Researcher: The target is an alpha/beta hydrolase from Clostridium scindens.

Target sequence: MRYMEIPVRTECSQPYARLETYILDTPADKIRIARRPMVIICPGGGYEKLSYREGEPLAVHFMNQGYHACVLRYSVVPSRYPAALLELGMAMKLIHEHAQDWHVDTDKIILHGASAGGHLVASLGVFWHQKWLGKMLKV

Starting minibinder: HKRRAVLVKLKSGAVVLNLKDGNRSIVVFVYKSDPSLEELDEFIEIADLLFDGKPEEIDPDKYEVTIEDFN

Modelled complex:
Amino acid sequence: MRYMEIPVRTECSQPYARLETYILDTPADKIRIARRPMVIICPGGGYEKLSYREGEPLAVHFMNQGYHACVLRYSVVPSRYPAALLELGMAMKLIHEHAQDWHVDTDKIILHGASAGGHLVASLGVFWHQKWLGKMLKV
Amino acid sequence: HKRRAVLVKLKSGAVVLNLKDGNRSIVVFVYKSDPSLEELDEFIEIADLLFDGKPEEIDPDKYEVTIEDFN
């Protein structure tokens, strides 16, 4: 398992904004191993602080199921919209850029969000893939 | 490219959304509060079926499933 902390800061980001990655090992003959799915965990906390319980413990649970994991420590107060959304977008970009090195199946990415993190991931889902879905979900 | 959205509502009120656009696929999981380990296991099973393109295997007696196709 490789643990890394990668800055995901923009102009509006807090200095702590980062992606904490939990990359499962790939055996030396990775030719026979399919690429793994990956989860991006966006902790809750009302955009005021990030829940510790919804970070590493969730990442470990997903890794136990064969997922690569990462936790987005996104900007909260005093940062405002769109800092957290841009940071999540940067996390998605980083995953796609590292997909070969990390052995990520980019067709199997989960955005996982609880409370405020749920609002964040739903916002990206609407923006990233389908404007029509925003109308359906009234977001 | 065929576009598809699959929405799965859990009894807890948690929501799983799968968005497909051609070969690109993403799963979004939304909770109100900390998920239990049981809910995480349910989610992972649902996600695996969605990634495998098998939304019809999601138990309709246990979950509310909505599928919409677009061009």
């Amino acid at each position: 398992m490789r643990y890394m902390e990668i800055p995901v800061r923009t102009e509006c980001s807090q200095p702590y904004a980062r992606l904490e990655t939990y990359i499962l090992d790939t055996p030396a003959d990775k030719i026979r191993i399919a690429r793994r799915p990956m989860v991006i965990i966006c902790p809750g906390g009302g955009y005021e602080k990030l829940s510790y319980r919804e970070g590493e413990p969730l990442a470990v649970h997903f890794m136990n199921q064969g997922y690569h994991a990462c936790v987005l420590r996104y900007s909260v107060v005093p940062s405002r919209y769109p800092a957290a959304l841009l940071e999540l977008g940067m996390a998605m970009k980083l995953i796609h850029e590292h997909a070969q090195d990390w052995h990520v199946d980019t067709d199997k990415i989960i955005l996982h969000g609880a409370s405020a993190g749920g609002h964040l991931v739903a916002s990206l889902g609407v923006f990233w893939h389908q404007k029509w879905l925003g109308k359906m979900l009234k977001v | 490219h065929k576009r598809r959205a699959v929405l799965v509502k859990l009894k807890s009120g948690a929501v799983v959304l799968n968005l497909k656009d051609g070969n690109r696929s993403i799963v979004v999981f939304v909770y109100k509060s900390d998920p239990s380990l049981e809910e995480l296991d349910e989610f992972i099973e649902i996600a695996d079926l969605l990634f495998d393109g098998k939304p019809e295997e999601i138990d309709p007696d246990k979950y509310e499933v909505t599928i919409e196709d677009f061009n």

Modeller: All the structures and binding outcomes here come from prediction, and none is measured.

Researcher: What happens with D41N in the binder's helix and F70V in its fourth strand?

Modeller: The pair is predicted to be harmless but no improvement, so the starting design stays. Asparagine keeps aspartate's hydrogen bond to target H61, suggesting that the charge is dispensable. The smaller valine still touches target W132 but no longer reaches M136.

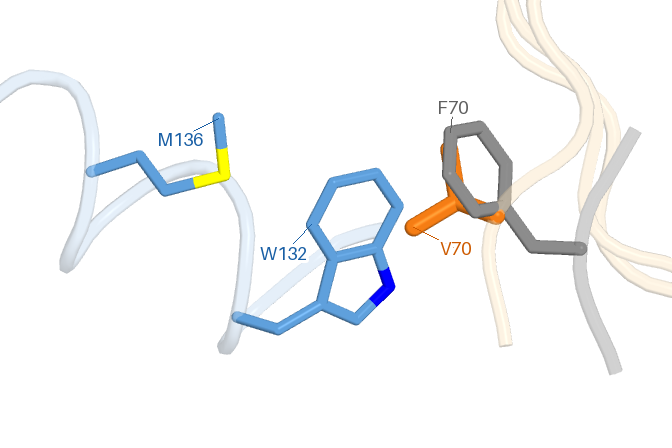
F70V beside target W132 and M136, with the old side chain gray, the new one orange and target residues blue. Here and below, any dashes link polar atoms that lie close in one sampled model; the description keeps to bonds found in a majority of the models.

Researcher: How about L37W and F51A, both in the helix?

Modeller: That variant is expected to be a much weaker binder. Tryptophan rests against target H61 as leucine does. Binder F51 lies across target K108 and I110, whereas alanine reaches only K108, and binder V27 also loses a backbone hydrogen bond to target I109. Uncovering the hydrophobic I110 is a plausible cost, though the bulky tryptophan may contribute.

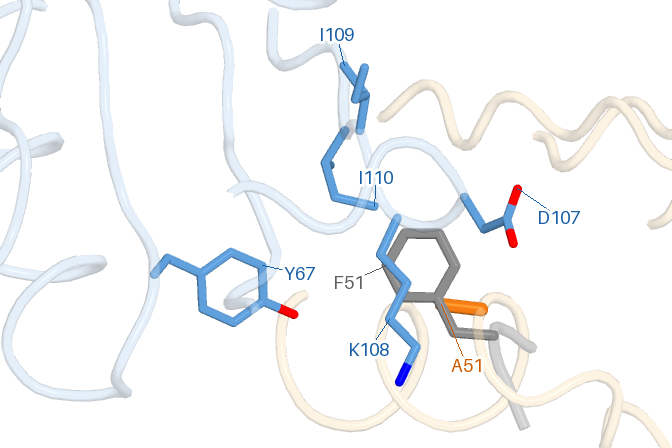
F51A with target Y67 and D107 through I110.

Researcher: And S25Y and V28I in the third strand, together with F51W?

Modeller: The calculation has no real preference, so these are not kept. Where serine only grazes the target, tyrosine contacts its M92, I109 and L111 and hydrogen bonds to H96. Tryptophan retains target K108 and I110 and adds P37, Y67 and I109. However, the binder shifts, with its residue 28 now pairing with the backbone of target L111 and G113. The added contacts bring no net gain in this arrangement.

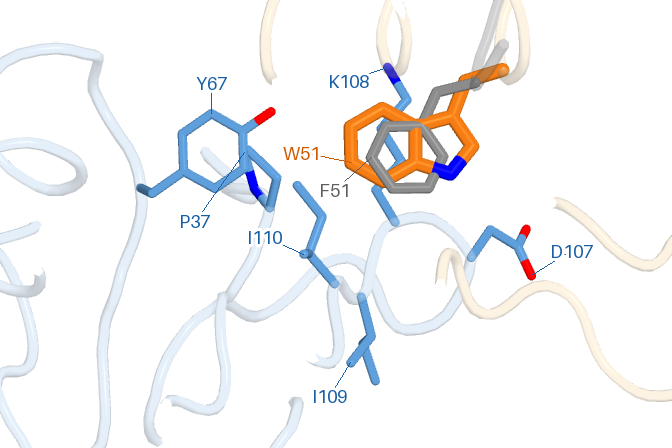
F51W among target P37, Y67, K108 and I110.

Researcher: What about D41G with F51Y?

Modeller: This is predicted to be very harmful. Tyrosine preserves the contacts with target K108 and I110, adds P37 and hydrogen bonds to the K108 backbone. Glycine gives up the bond to target H61 and generally destabilizes helices. That could explain the loss, but a cost from accommodating the tyrosine hydroxyl cannot be excluded.

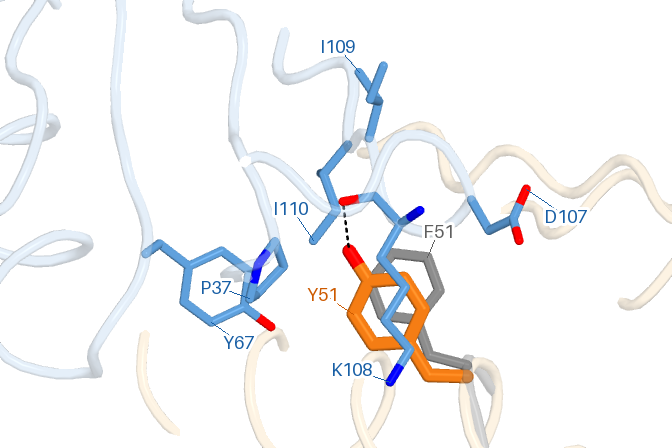
F51Y near target P37, Y67, K108 and I110.

Researcher: Suppose F51S comes with D34K, in the loop before the helix.

Modeller: The calculation strongly disfavors it. Binder D34 forms a salt bridge with target R53, and lysine puts a positive charge beside that arginine instead. The small, polar serine keeps target K108 but loses I110. Either change could hurt.

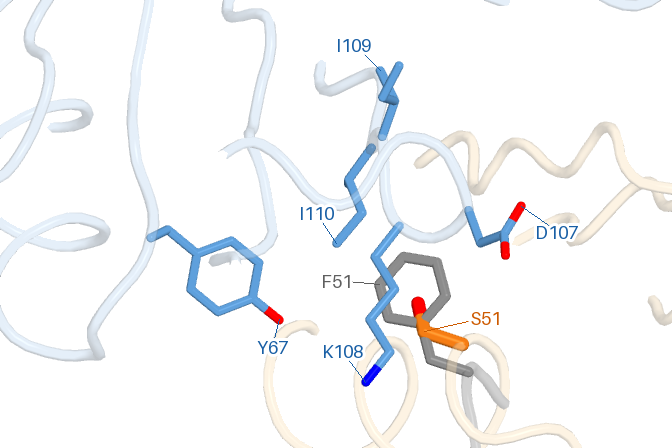
F51S alongside target Y67, K108 and I110.

Researcher: What do V30A in the third strand and F51P do?

Modeller: A far weaker binder is expected. No reliable bound arrangement emerges, so the new contacts are unknown. Valine originally sits against target G118, and alanine is both shorter and less suited to a strand. Proline removes the ring covering target K108 and I110 and may distort the helix.

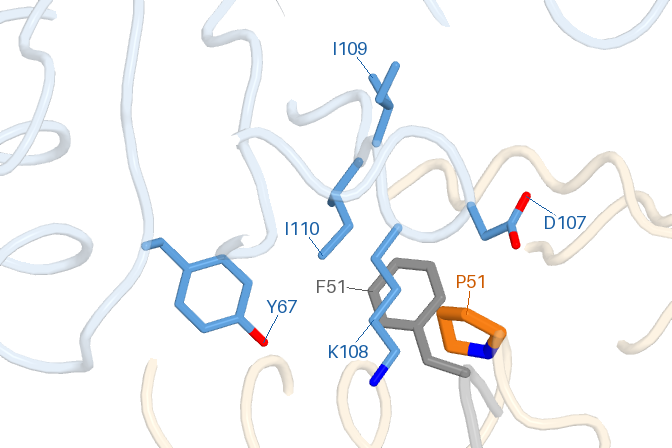
F51P shown with target Y67, K108 and I110.

Researcher: How does the design take L17Y in the second strand and F29L in the third?

Modeller: They are predicted to be harmless, with no gain to carry forward. Tyrosine loses leucine's contact with target L133. At binder position 29, leucine still touches target H112 and keeps the backbone bonds to L111 and G113, so the strand pairing apparently needs no aromatic ring here.

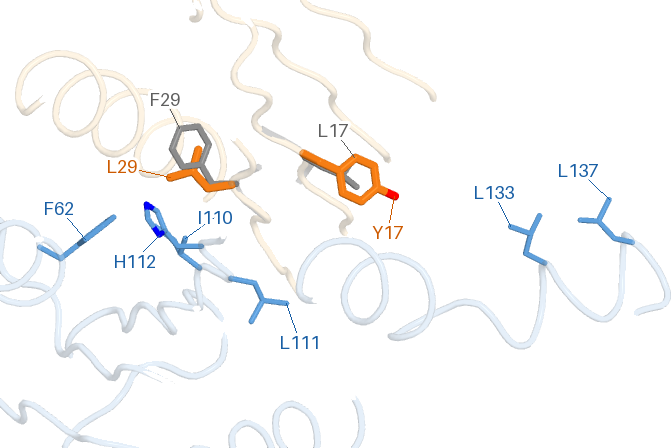
F29L and L17Y with target F62, L111, H112 and L133.

Researcher: And F29Y with L37M?

Modeller: Binding is expected to be about the same, and the starting design remains the best design so far. Tyrosine maintains the same backbone bonds and the contact with target H112, while methionine takes leucine's place against target H61. Both are conservative substitutions, which probably explains the tolerance.

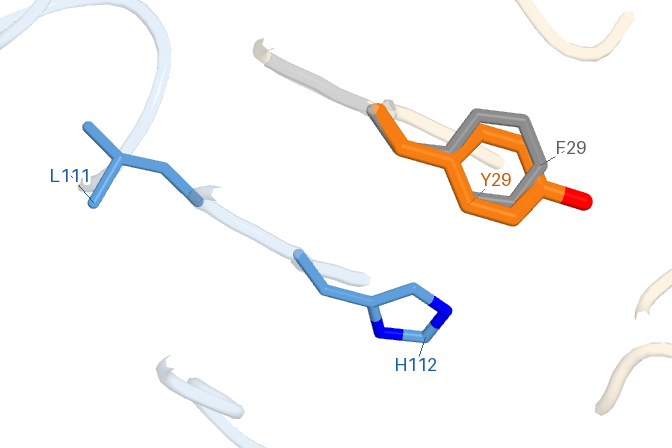
F29Y next to target L111 and H112.

Researcher: What comes of I26F in the third strand and E68A in the fourth?

Modeller: The variant is disfavored by the calculation. Phenylalanine stays on target L111 but trades H129 for G125, and alanine loses glutamate's contact with target M136. Neighboring binder V27 also comes away from target I110. The ring may fit poorly beside the paired strand, although its effect cannot be separated from that of E68A.

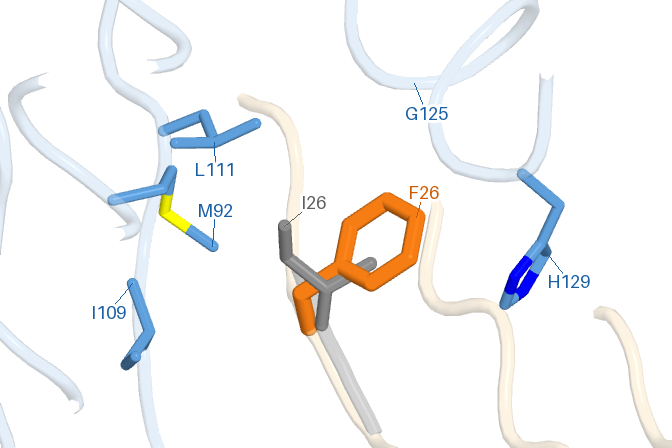
I26F amid target M92, I109, L111, G125 and H129.

Researcher: What about V27W, one residue along, with F70E?

Modeller: These are predicted to be harmful together. Tryptophan retains valine's contact with target I110 and backbone bond to L111, but the bond to I109 disappears, and binder I26 and V28 both lose their packing against target L111. Glutamate abandons target W132 and M136. Crowding along the strand and the loss of a hydrophobic patch are both reasonable explanations.

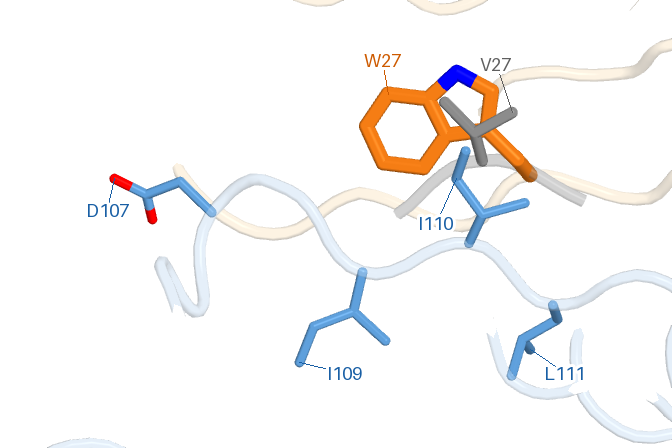
V27W beside target D107, I109, I110 and L111.

Researcher: And V27I with Y31F, both in the third strand?

Modeller: This variant is expected to be a stronger binder and becomes the best design so far. Isoleucine keeps the backbone bonds to target I109 and L111 and the contact with I110. Phenylalanine keeps the backbone bonds to target G113 and S115 and now touches H112 as well as A114. Elsewhere, binder F29 gains target F62, while binder F43 loses F62 and I110. Slightly more hydrophobic side chains may improve the fit without disturbing the pairing, but neither substitution can be credited alone.

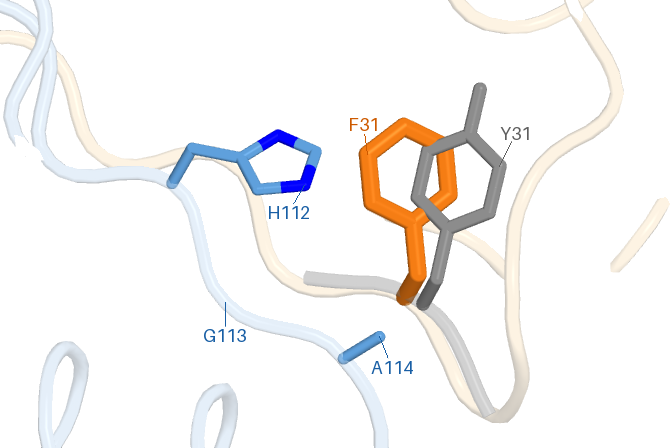
Y31F with target H112, G113 and A114.

Researcher: Building on that, what do A5I in the first strand and I26L do?

Modeller: The calculation favors them, and both are carried forward. Alanine only brushes target W132, and isoleucine makes no consistent contact. At binder position 26, leucine keeps target L111 and exchanges M92 for I109 and W128. Its shape may suit that hydrophobic surface better, though A5I could also help by stabilizing the binder's own sheet.

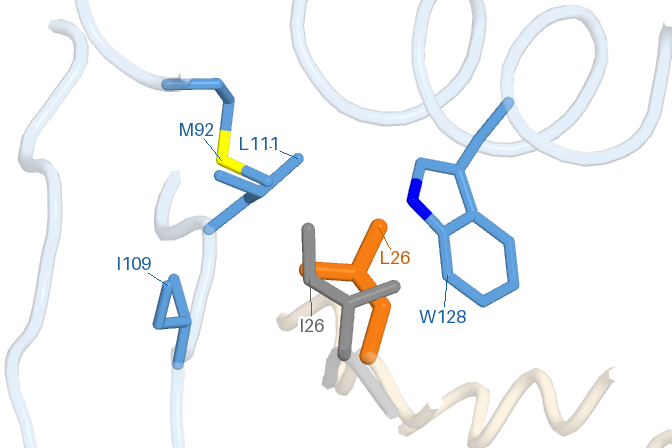
I26L among target M92, I109, L111 and W128.

Researcher: How do P35D in the loop and F51L fare?

Modeller: They are predicted to be highly harmful. Proline skims target H112, and aspartate only skims R53. Leucine still touches target K108 and I110, so the direct contacts do not explain so large a drop. Packing rearranges elsewhere, which may matter: binder F43 replaces F29 on target F62 and I110, and binder I44 leaves target Y67.

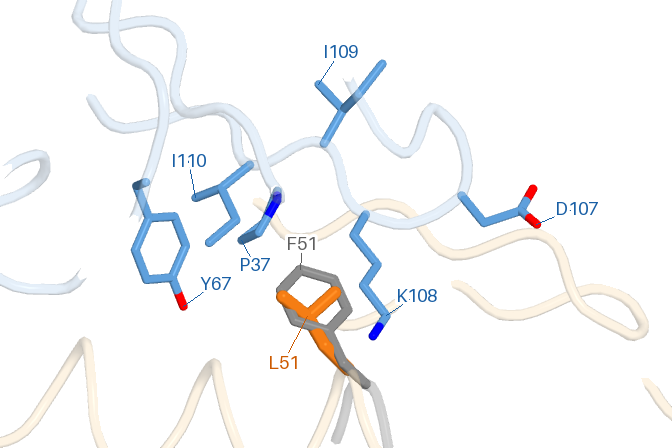
F51L near target P37, Y67, K108 and I110.

Researcher: What if F29L is paired with V28A?

Modeller: Much weaker binding is expected, and the binder cannot be placed with confidence. Binder V28 normally nestles against target L111 and V121, while F29 by now contacts target F62, I110 and H112. The earlier tolerance of F29L points toward the loss of valine's bulk, but that was in a design where F29 had fewer partners.

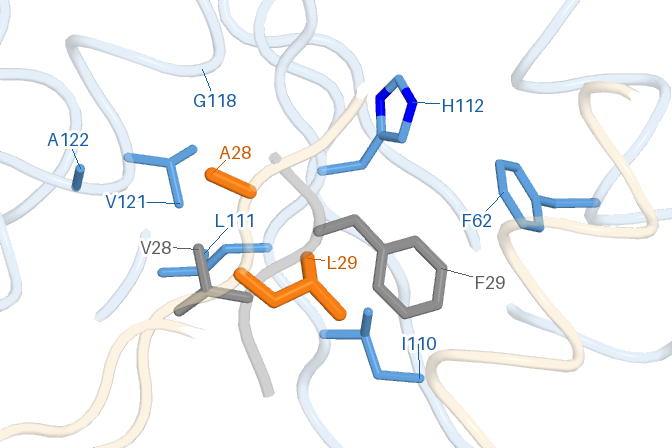
F29L and V28A with target F62, I110, L111, H112 and V121.

Researcher: And N23D in a loop, with L40I in the helix?

Modeller: That combination is heavily disfavored by the calculation. The binder adopts a different pose, losing asparagine's marginal contact with target D107 and leucine's packing against H61 and F62. Isoleucine branches close to the backbone and may fit this helical site poorly, while aspartate could be repelled by target D107.

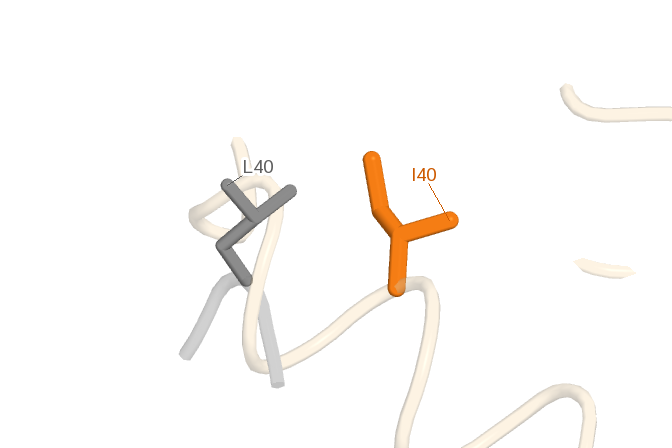
L40I, with the old binder laid onto the new pose and no target residue near enough to draw.

Researcher: What about L19Y and D21L in the second strand?

Modeller: The pair is predicted to be severely harmful. In the best design so far, binder L19 touches target G125 and W128, and D21 also meets that tryptophan. The variant has no dependable pose to compare. Burying a hydroxyl or losing an aspartate near the turn might be costly, but both ideas are conjecture.

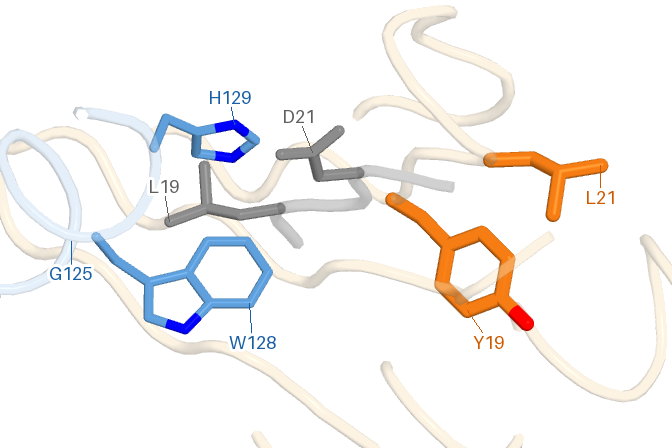
L19Y and D21L laid onto the earlier design's pose, beside target G125, W128 and H129.

Researcher: How does L19F with I27M compare?

Modeller: It is predicted to be harmless without helping, so neither substitution is adopted here. Phenylalanine adds target H129 to G125 and W128. Methionine preserves the backbone bonds to target I109 and L111 and the contact with I110. Both sites seem to accept these hydrophobic replacements.

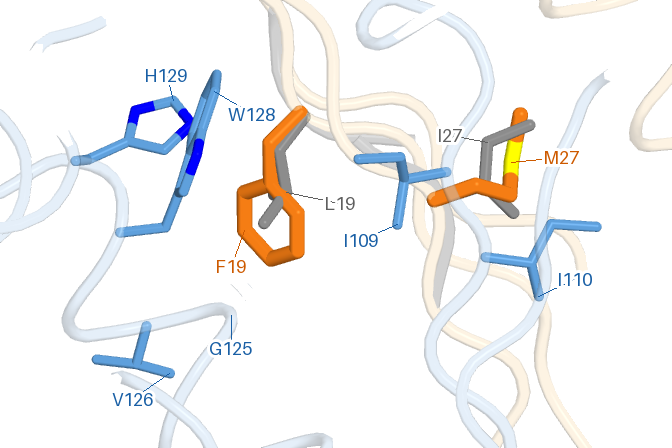
I27M and L19F with target I109, I110, G125, W128 and H129.

Researcher: And L19F with K32I and D34L, both in the loop after the third strand?

Modeller: Together they are predicted to be helpful, and all three are kept. Phenylalanine again reaches target H129, which binder I5 now touches too. Lysine hardly meets target S115, but isoleucine forms a backbone hydrogen bond with it, extending the pairing. D34L removes a negative charge beside target E54 and adds hydrophobic contact with L58. Since L19F brings no gain alongside I27M, the loop is the likelier source, though no variant isolates it.

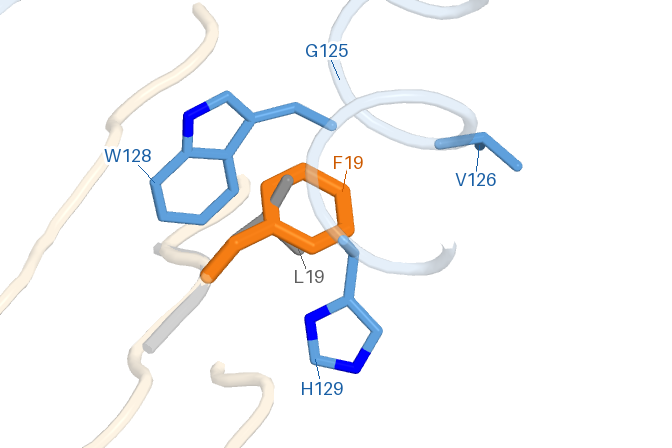
L19F beside target G125, V126, W128 and H129.

Researcher: Which design is best overall?

Modeller: That one, carrying A5I, L19F, I26L, V27I, Y31F, K32I and D34L. It is expected to be a far stronger binder than the start, and its interface is predicted with confidence.

Final sequence: HKRRIVLVKLKSGAVVLNFKDGNRSLIVFVFISLPSLEELDEFIEIADLLFDGKPEEIDPDKYEVTIEDFN

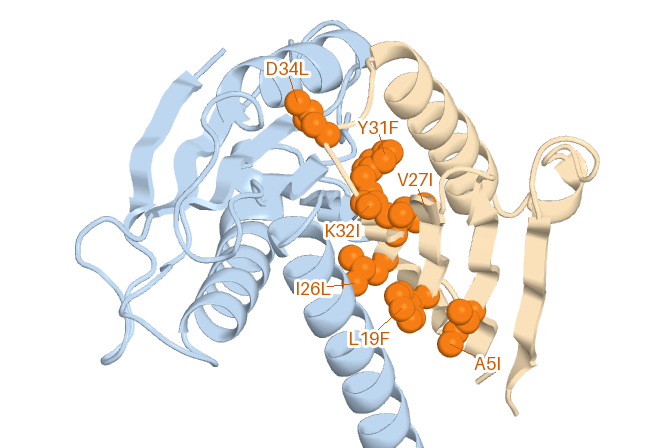
The whole final complex, with the target pale blue, the binder pale orange and side chains that differ from the start as orange spheres.

Researcher: So what does this target want from a binder?

Modeller: The predictions favor a strand whose backbone, at binder positions 27, 29, 31 and 32, pairs with the target between I109 and S115. Hydrophobic side chains line it: medium-sized aliphatic ones at 26 to 28, valine at 30 and phenylalanine at 29 and 31, although 29 accepts leucine or tyrosine in the starting design. Alongside, they favor leucine or phenylalanine at binder 19 against target G125 and W128, and a nonpolar residue at binder 34 near target E54 and L58.

In the helix, the favored design places L37, L40 and I44 over target H61, F62 and Y67, with hydrogen bonds from binder D41 and D48. Binder F51 covers target K108 and I110, and among its replacements only tryptophan appears in a variant that holds level.

The predictions argue against large rings at binder 26 or 27, alanine at 28 or 30, lysine at 34, glycine or proline in the helix, and a smaller residue at 51. The pairs L19Y with D21L and N23D with L40I are also disfavored. Each warning rests on combined substitutions, but overall the calculation favors modest hydrophobic refinements that leave the backbone pairing intact.